Biochemist: What chemical problem does this site pose? The target is an integrase-like protein from Bacteroidota, and the sequence shown may be one domain of it.

Structural biologist: A mixed surface. The target's helices place the acids E14, E17 and E21 close to greasy I18 and L36, with the broad ring of W31, basic R25 and polar H22 and Q40 nearby. A binder has to cover the grease without burying charges unpaired. The structures here are modelled and the outcomes are computed from them, so every binding effect is a prediction, not a measurement.

Biochemist: Here are both chains, each numbered sequentially from its first residue. The binder is a nanobody, which meets its target mainly through three loops, CDR1 to CDR3.
Target: MAYNRKNLLTKVVEIQEITLEHTRRGVNQEWIYFHLIFPQYRISKRTYYNYLGTAAKAELKRLNEQPKQGVLF
Starting binder: EVQLQASGGGFVQPGGSLRLSCAASGSLSDLFYVGWFRQAPGKEREFVSAIYSRYSSLSYYADSVKGRFTISRDNSKNTVYLQMNSLRAEDTATYYCAPAEPPYFGGSPKYWGQGTQVTVSS

This is the structural model for those sequences.
Amino acid sequence: MAYNRKNLLTKVVEIQEITLEHTRRGVNQEWIYFHLIFPQYRISKRTYYNYLGTAAKAELKRLNEQPKQGVLF
Amino acid sequence: EVQLQASGGGFVQPGGSLRLSCAASGSLSDLFYVGWFRQAPGKEREFVSAIYSRYSSLSYYADSVKGRFTISRDNSKNTVYLQMNSLRAEDTATYYCAPAEPPYFGGSPKYWGQGTQVTVSS
């Protein structure tokens, strides 16, 4: 589960960074979703907006600092 | 400023395939998007496809080429590719690559460079 969570959060951060770079250039979020995000990531509009509001970078950092099973012996 | 040069055009029969190359004079990551455009004689230049030049392989296609054309890039070679499959007579045009910017991708770069001719004929 932690491994799958890290993969999810990495994807969320990628989507946030793509969105930010485009919105800085004046591209609206709805266009970004329909033309870039949905075709590539196949997530719903609700999920996309939920991702944009998530503190994914902070949570990913916290998970990367946790001891990994099998490493701490 | 990064300069872009299209190549790889040729003659092909309907239903055939062709791969175009767009070589950049510098790093592709210095651009936002690289786009493919085409112009047939007597027609306006039209958008074909664009690829995000930076972190991920985001791409966008005009409706007329979706499912037939695939854009890709190789940043180690500073080159963007357009794989054209299932070619039709209406795909006959001079193809250009140029910097592009959403949402319309049809922005007007000041200089287009030379294009590469694609001719689809039976």
């Amino acid at each position: 589960m932690a491994y799958n969570r890290k993969n999810l959060l990495t994807k969320v951060v990628e989507i946030q960074e793509i969105t930010l770079e485009h919105t800085r250039r004046g591209v609206n979020q709805e266009w970004i979703y329909f033309h870039l995000i949905f075709p590539q990531y196949r997530i719903s509009k609700r999920t996309y907006y939920n991702y944009l509001g998530t503190a994914a970078k902070a949570e990913l950092k916290r998970l990367n600092e946790q001891p990994k099973q099998g490493v701490l012996f | 400023e990064v300069q872009l040069q299209a190549s790889g055009g040729g003659f092909v029969q309907p239903g055939g395939s062709l791969r175009l190359s767009c070589a950049a004079s510098g790093s592709l990551s210095d651009l936002f998007y690289v786009g493919w455009f085409r112009q047939a004689p007597g027609k306006e230049r039209e958008f074909v496809s664009a690829i995000y030049s930076r972190y991920s392989s985001l791409s966008y296609y005009a409706d007329s080429v979706k499912g037939r054309f695939t854009i890709s890039r190789d940043n180690s070679k500073n080159t963007v590719y357009l794989q054209m499959n299932s070619l039709r007579a209406e795909d006959t045009a001079t193809y250009y690559c140029a910097p592009a910017e959403p949402p319309y991708f049809g922005g007007s770069p000041k200089y287009w460079g030379q294009g590469t001719q694609v001719t689809v004929s039976s």

Biochemist: The first design makes two neighbouring swaps in CDR2: Y to W at position 55 and S to V at position 56. What is the effect?

Structural biologist: Strongly positive, by prediction, and this becomes the best design so far. The starting binder has no reliable modelled placement, so its old contacts can't be described. In the new model, W55 lies against the target's E14, E17 and I18 and hydrogen-bonds to E21, while V56 rests on I18. A likely reason is that the pair offers more greasy surface to I18, but the two swaps can't be separated here.

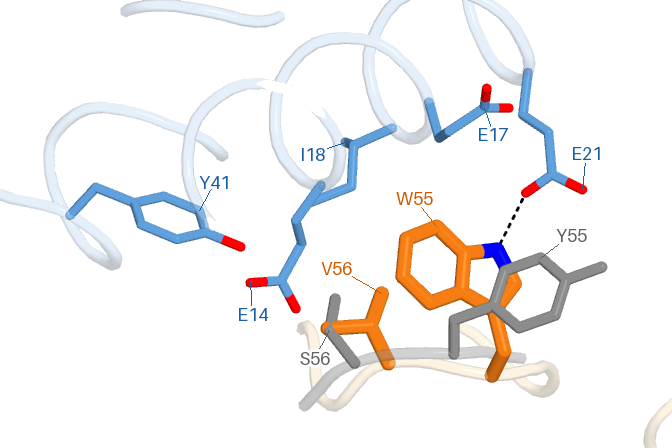
Close-up of Y to W at position 55 and S to V at position 56, with target residues E14, E17, I18, E21 and Y41; old side chains are gray, new ones orange and the target's residues blue. These views use one predicted model apiece and draw its polar contacts as dashes; the discussion ignores those that don't recur across predictions.

Biochemist: Next come L to I at position 28 in CDR1, L to A at position 58 in CDR2, and S to E at position 108 in CDR3. Does that trio help?

Structural biologist: Yes, it brings a predicted gain, and the trio is carried forward. Only position 58 touches the target steadily beforehand: L58 covers I18 and Q40, whereas A58 just grazes L36 and Q40. Meanwhile the binder's Y52 gains contact with L36, V56 with Q40 and R54 with E21, and R54 no longer sits near the like charge of R25. Perhaps the smaller alanine lets its neighbours settle closer. Positions 28 and 108 have no steady contact before or after, so the model doesn't show what they contribute.

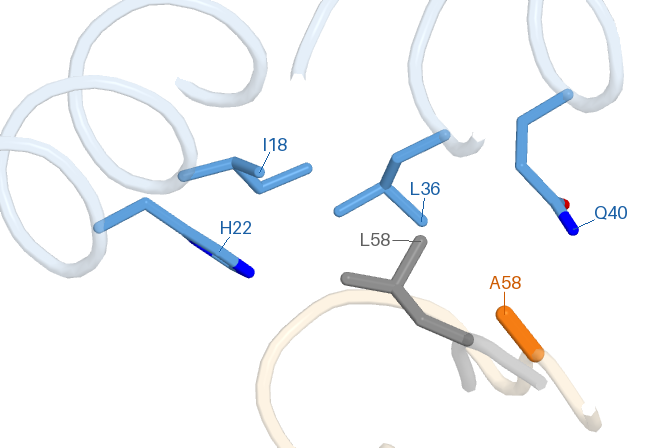
Close-up of L to A at position 58, with target residues I18, H22, L36 and Q40.

Biochemist: Now F to T at position 32 and Y to A at position 33, both in CDR1, with E to L at position 101 in CDR3. How does this design fare?

Structural biologist: It is expected to reduce affinity greatly, so the best design so far stays. There, F32 packs against the target's E21, H22 and R25, Y33 packs on H22 and hydrogen-bonds to it, and E101 forms a salt bridge with R25. With all three replaced, the model finds no dependable placement. One plausible factor is that leucine has no charge to pair with R25, but the loss belongs to the three swaps together.

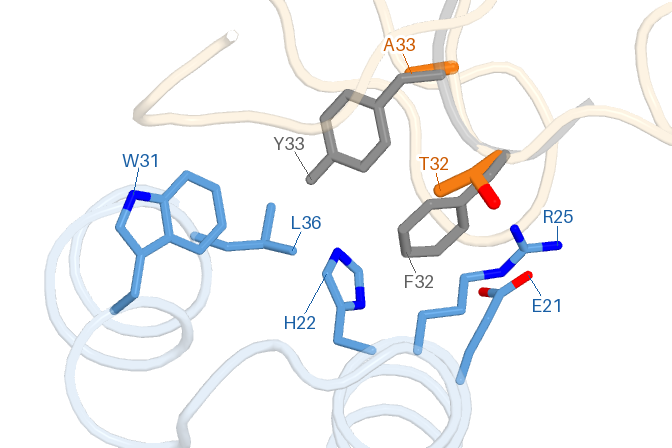
Close-up of F to T at position 32 and Y to A at position 33, laid onto the earlier design's pose, with target residues E21, H22, R25, W31 and L36.

Biochemist: What about W to R at position 55, together with F to W at position 105 in CDR3?

Structural biologist: The predicted effect is close to neutral, so neither swap is kept. W55 lies along E14, E17 and I18; R55 keeps E17 and I18 and adds a salt bridge to E17. At position 105, either aromatic ring stacks up against the target's W31. V56 loses its contact with Y41. The new charge pair may simply offset what the tryptophan gave.

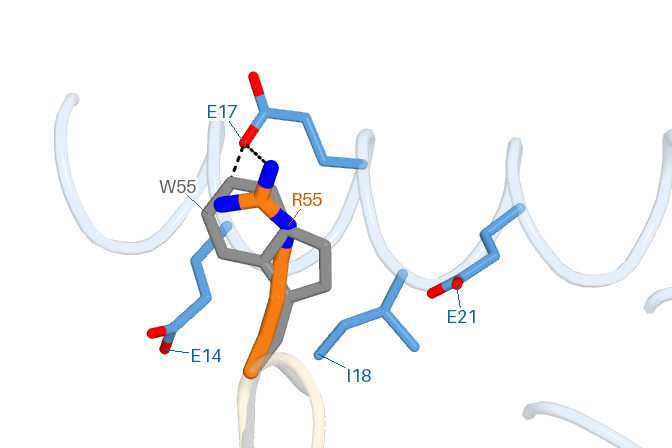
Close-up of W to R at position 55, with target residues E14, E17, I18 and E21.

Biochemist: Then W to Y at position 55, which restores the starting residue there, and S to N at position 57, also in CDR2?

Structural biologist: A predicted gain, and both swaps go into the best design so far. Y55 covers the same three residues as W55: E14, E17 and I18. Position 57 bonds to Q40 through its own backbone, before and after, so that link doesn't depend on the side chain. Y52 picks up I18, while R54 loses some packing on E21. These contacts barely change, so they don't really explain the gain.

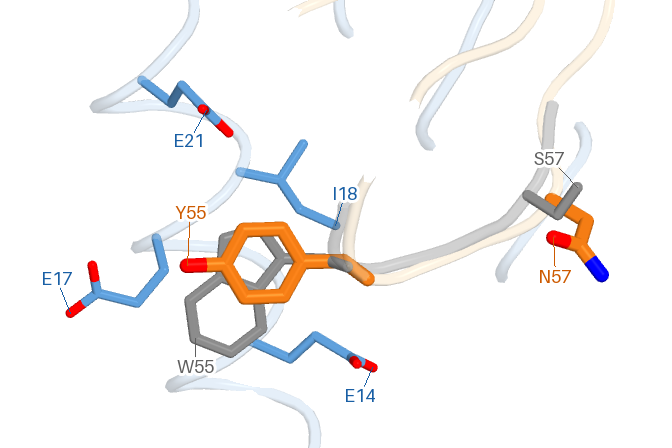
Close-up of W to Y at position 55 and S to N at position 57, with target residues E14, E17, I18 and E21.

Biochemist: Suppose Y becomes E at position 52, Y becomes F at position 55, and P becomes Y at position 102 in CDR3.

Structural biologist: The predicted effect is strongly negative, and the best design so far is unchanged. In it, Y52 spans I18, H22 and L36 and hydrogen-bonds to E21; Y55 covers E14, E17 and I18; P102 sits against V27 and W31. The new version has no trustworthy pose. Placing an acid at position 52, close to the target's E21, probably invites repulsion, though the other two swaps may share the blame.

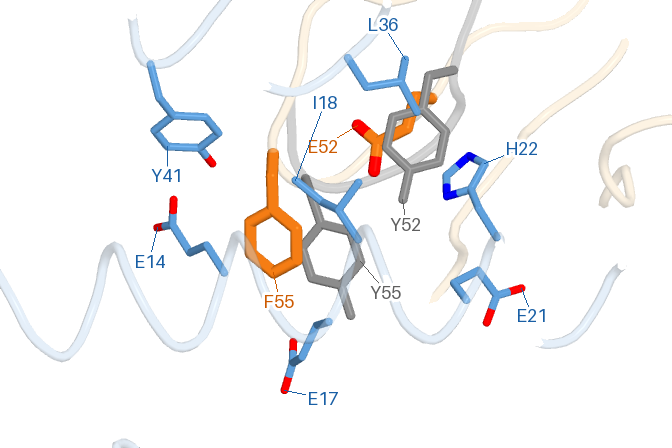
Close-up of Y to F at position 55 and Y to E at position 52, with target residues E14, E17, I18, E21, H22, L36 and Y41.

Biochemist: Try a milder pair in CDR2: R to K at position 54 and A to Y at position 58.

Structural biologist: That is a predicted loss, though not one of the large ones, and neither swap is kept. K54 keeps the salt bridge with E21 that R54 makes. Y58 gains far more surface than A58, reaching W31, H35 and L36. Yet Y52 gives up L36, Y60 gives up W31, and the backbone bond from N57 to Q40 disappears. The bulky tyrosine may be crowding out neighbours that already do the job.

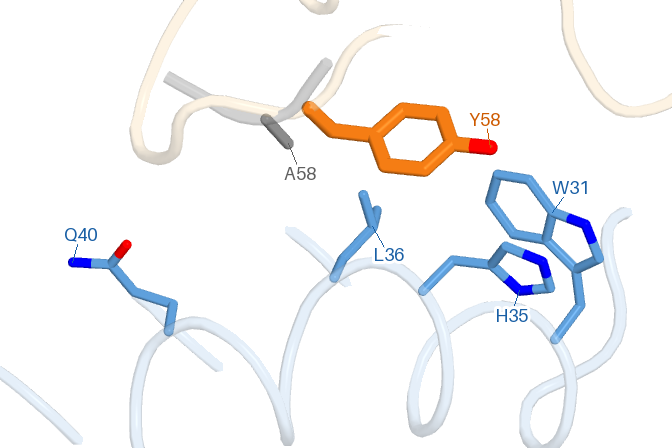
Close-up of A to Y at position 58, with target residues W31, H35, L36 and Q40.

Biochemist: And S to G at position 53 with V to S at position 56, again in CDR2?

Structural biologist: Affinity is expected to fall sharply, so the best design so far holds. V56 packs on Q40 and Y41; S56 only brushes E14, I18 and Y41. Position 53 has no steady contact either way. Y52 loses L36 and N57 loses its backbone bond to Q40, despite new contacts from Y52 and R54 to E21 and a hydrogen bond from Y55 to E17. Serine's small, polar side chain probably covers this surface poorly, although a more flexible glycine next door could matter too.

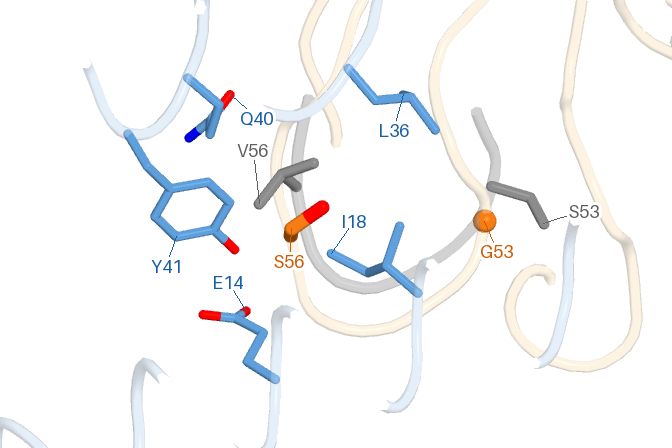
Close-up of V to S at position 56 and S to G at position 53, with target residues E14, I18, L36, Q40 and Y41.

Biochemist: What if position 52 turns greasy, Y to V, while position 101 goes from E to M?

Structural biologist: A large predicted loss; the best design so far stands. Y52's packing on I18, H22 and L36, its hydrogen bond to E21, and E101's salt bridge with R25 all lack a confident counterpart in the new model. Valine and methionine side chains can't replace those polar links, which is a reasonable inference for the pair but not for either alone.

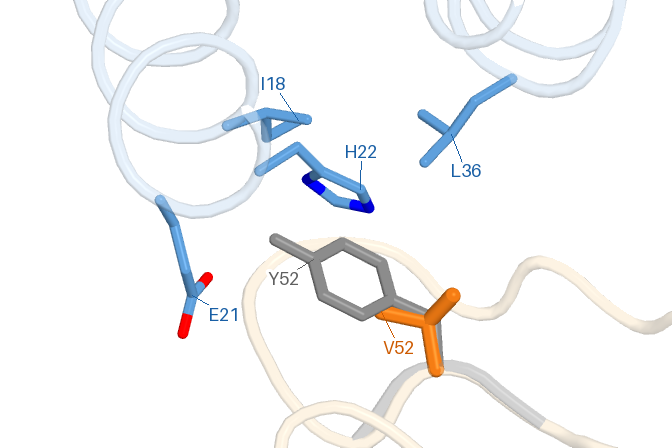
Close-up of Y to V at position 52, laid onto the earlier design's pose, with target residues I18, E21, H22 and L36.

Biochemist: Isoleucine is larger than valine. How about Y to I at position 52, with Y to S at position 33?

Structural biologist: The outcome is again strongly negative by prediction, and nothing is carried forward. Y33 packs on and hydrogen-bonds to H22, and Y52 joins I18, H22 and L36 to E21. No dependable placement survives the double swap. Both aromatic rings are gone, and that lost surface is a likely contributor.

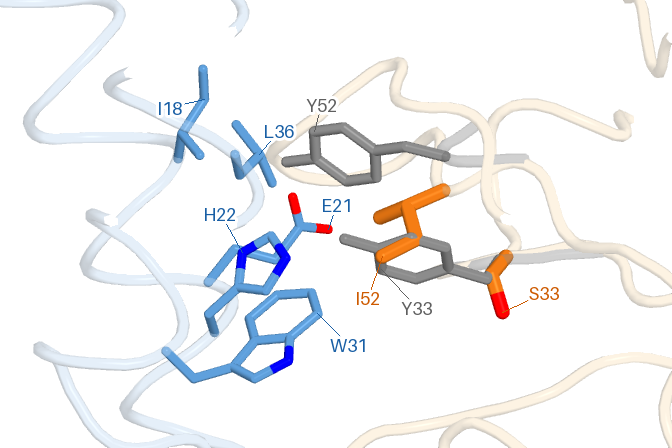
Close-up of Y to I at position 52 and Y to S at position 33, laid onto the earlier design's pose, with target residues I18, E21, H22, W31 and L36.

Biochemist: The next design takes Y to K at position 33, P to T at position 102 and F to S at position 105.

Structural biologist: It is expected to reduce affinity by a wide margin, leaving the best design so far in place. Y33 serves H22, P102 leans on V27 and W31, and F105 also covers W31. The modelled interface doesn't hold once all three change. Serine offers W31 much less surface than phenylalanine, which may be part of the story.

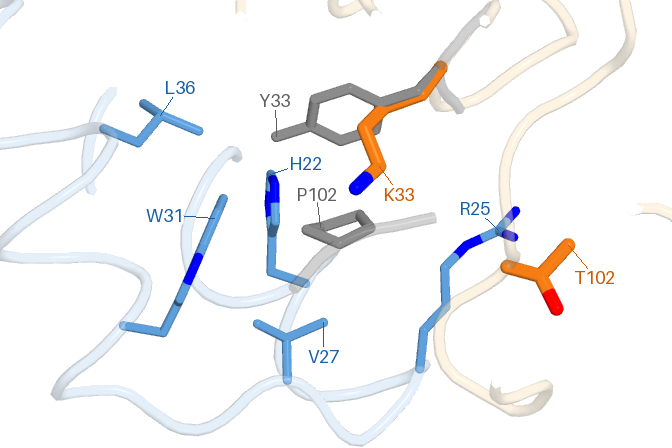
Close-up of Y to K at position 33 and P to T at position 102, laid onto the earlier design's pose, with target residues H22, R25, V27, W31 and L36.

Biochemist: F to L at position 32 stays greasy. It comes with P to S at position 102.

Structural biologist: Even so, the predicted loss is large, and the best design so far remains. F32 lies against E21, H22 and R25, and P102 against V27 and W31; neither replacement has a reliable pose. Leucine is greasy but lacks the flat ring, which may count beside R25. The serine could be just as responsible.

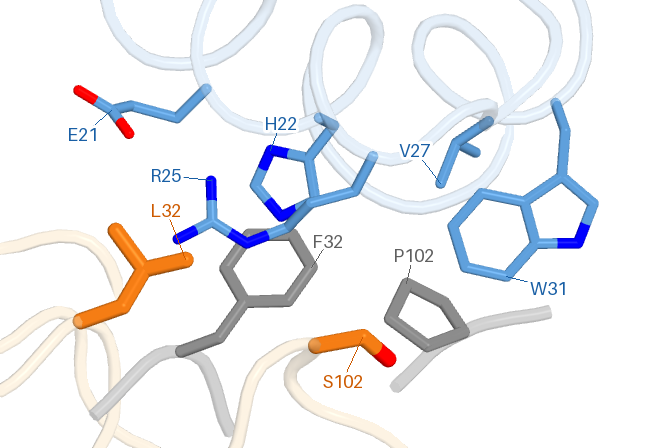
Close-up of F to L at position 32 and P to S at position 102, with target residues E21, H22, R25, V27 and W31.

Biochemist: Now Y to D at position 52, N to S at position 57 and P to S at position 103, in CDR3.

Structural biologist: Strongly negative, by prediction, so none is kept. Y52 holds I18, H22, L36 and E21, N57's backbone bonds to Q40, and P103 packs on W31. The new model is too uncertain to show any replacement contacts. Aspartate near the target's E21 would set two negative charges close together, a probable but unisolated cause.

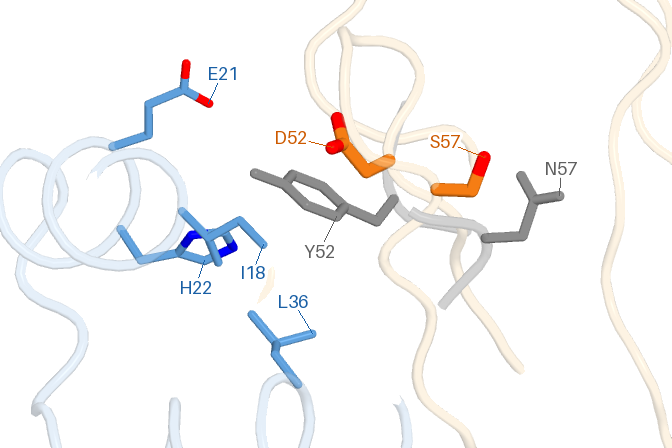
Close-up of Y to D at position 52 and N to S at position 57, with target residues I18, E21, H22 and L36.

Biochemist: F to P at position 32, P to L at position 103 and F to H at position 105?

Structural biologist: A large loss is predicted, and the best design so far keeps its place. F32 covers E21, H22 and R25, while P103 and F105 both cover W31. The altered binder has no settled pose. Histidine is aromatic but smaller and more polar than phenylalanine, so it may suit W31 less well; the three swaps can't be told apart.

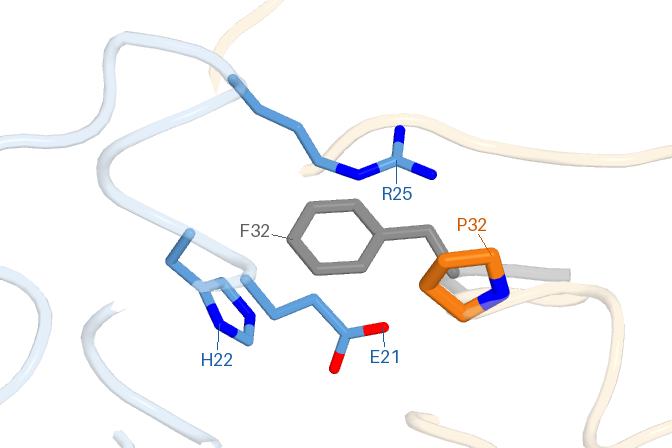
Close-up of F to P at position 32, with target residues E21, H22 and R25.

Biochemist: This one mixes F to K at position 32, R to N at position 54 and P to W at position 102.

Structural biologist: Affinity is expected to drop heavily, and the swaps are dropped too. F32 packs on E21, H22 and R25, R54 pairs with E21, and P102 meets V27 and W31. No confident interface replaces them. Lysine near the target's R25 risks repulsion, and asparagine can't form R54's salt bridge, but the model doesn't rank these effects.

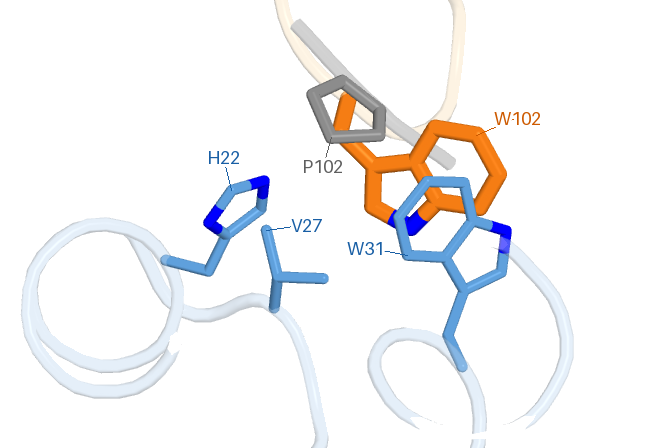
Close-up of P to W at position 102, laid onto the earlier design's pose, with target residues H22, V27 and W31.

Biochemist: And V to P at position 56 with P to R at position 103?

Structural biologist: The predicted effect is strongly negative, and the best design so far stands. V56 touches Q40 and Y41; P56 touches I18 and Q40. P103 packs on W31, but R103 merely skims R25. Y52 also loses I18 and L36, and Y55 loses E17. Bringing a positive charge towards R25 is a likely penalty, though proline's rigidity at position 56 may add to it.

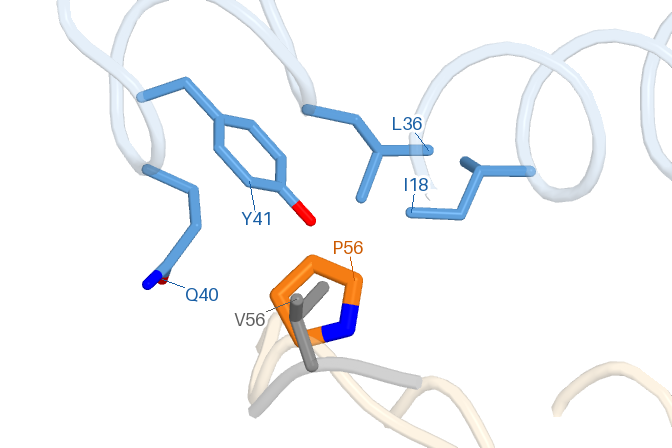
Close-up of V to P at position 56, with target residues I18, L36, Q40 and Y41.

Biochemist: That completes the series. Which design is the overall best?

Structural biologist: The one reached with W to Y at position 55 and S to N at position 57. Its predicted gain over the starting binder is large, and its modelled interface is confident. It differs from the start at positions 28, 56, 57, 58 and 108.
Final binder: EVQLQASGGGFVQPGGSLRLSCAASGSISDLFYVGWFRQAPGKEREFVSAIYSRYVNASYYADSVKGRFTISRDNSKNTVYLQMNSLRAEDTATYYCAPAEPPYFGGEPKYWGQGTQVTVSS

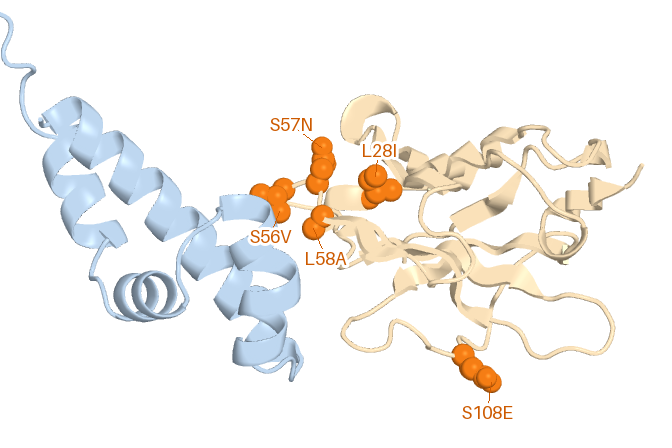
The whole final complex, with the target in pale blue, the binder in pale orange and the side chains that differ from the start as orange spheres.

Biochemist: So what does this target want from a binder?

Structural biologist: The predictions favor aromatic side chains at the centre. Y52 bridges I18, H22 and L36 and bonds to E21; acids and plain greasy residues there all come with large losses. F32 beside R25 and Y33 on H22 look similarly demanding. Position 55 is more tolerant: Y, W and R all appear in workable designs, with Y in the best. Every loss at positions 32, 33 and 52 comes with other swaps, so the blame stays shared.

Biochemist: And the charges and edges?

Structural biologist: Keep an acid at position 101 for R25 and a base at position 54 for E21. For W31, keep P102, P103 and a large aromatic at position 105, where F and W look interchangeable; Y60 helps by packing on W31 and H35 and bonding to H35's backbone. Valine suits position 56, where serine and proline both accompany large losses. Keep position 58 small, since tyrosine there comes with a loss despite its extra contacts. Above all, avoid acids facing E21, bases facing R25, and bulk that pushes good neighbours aside.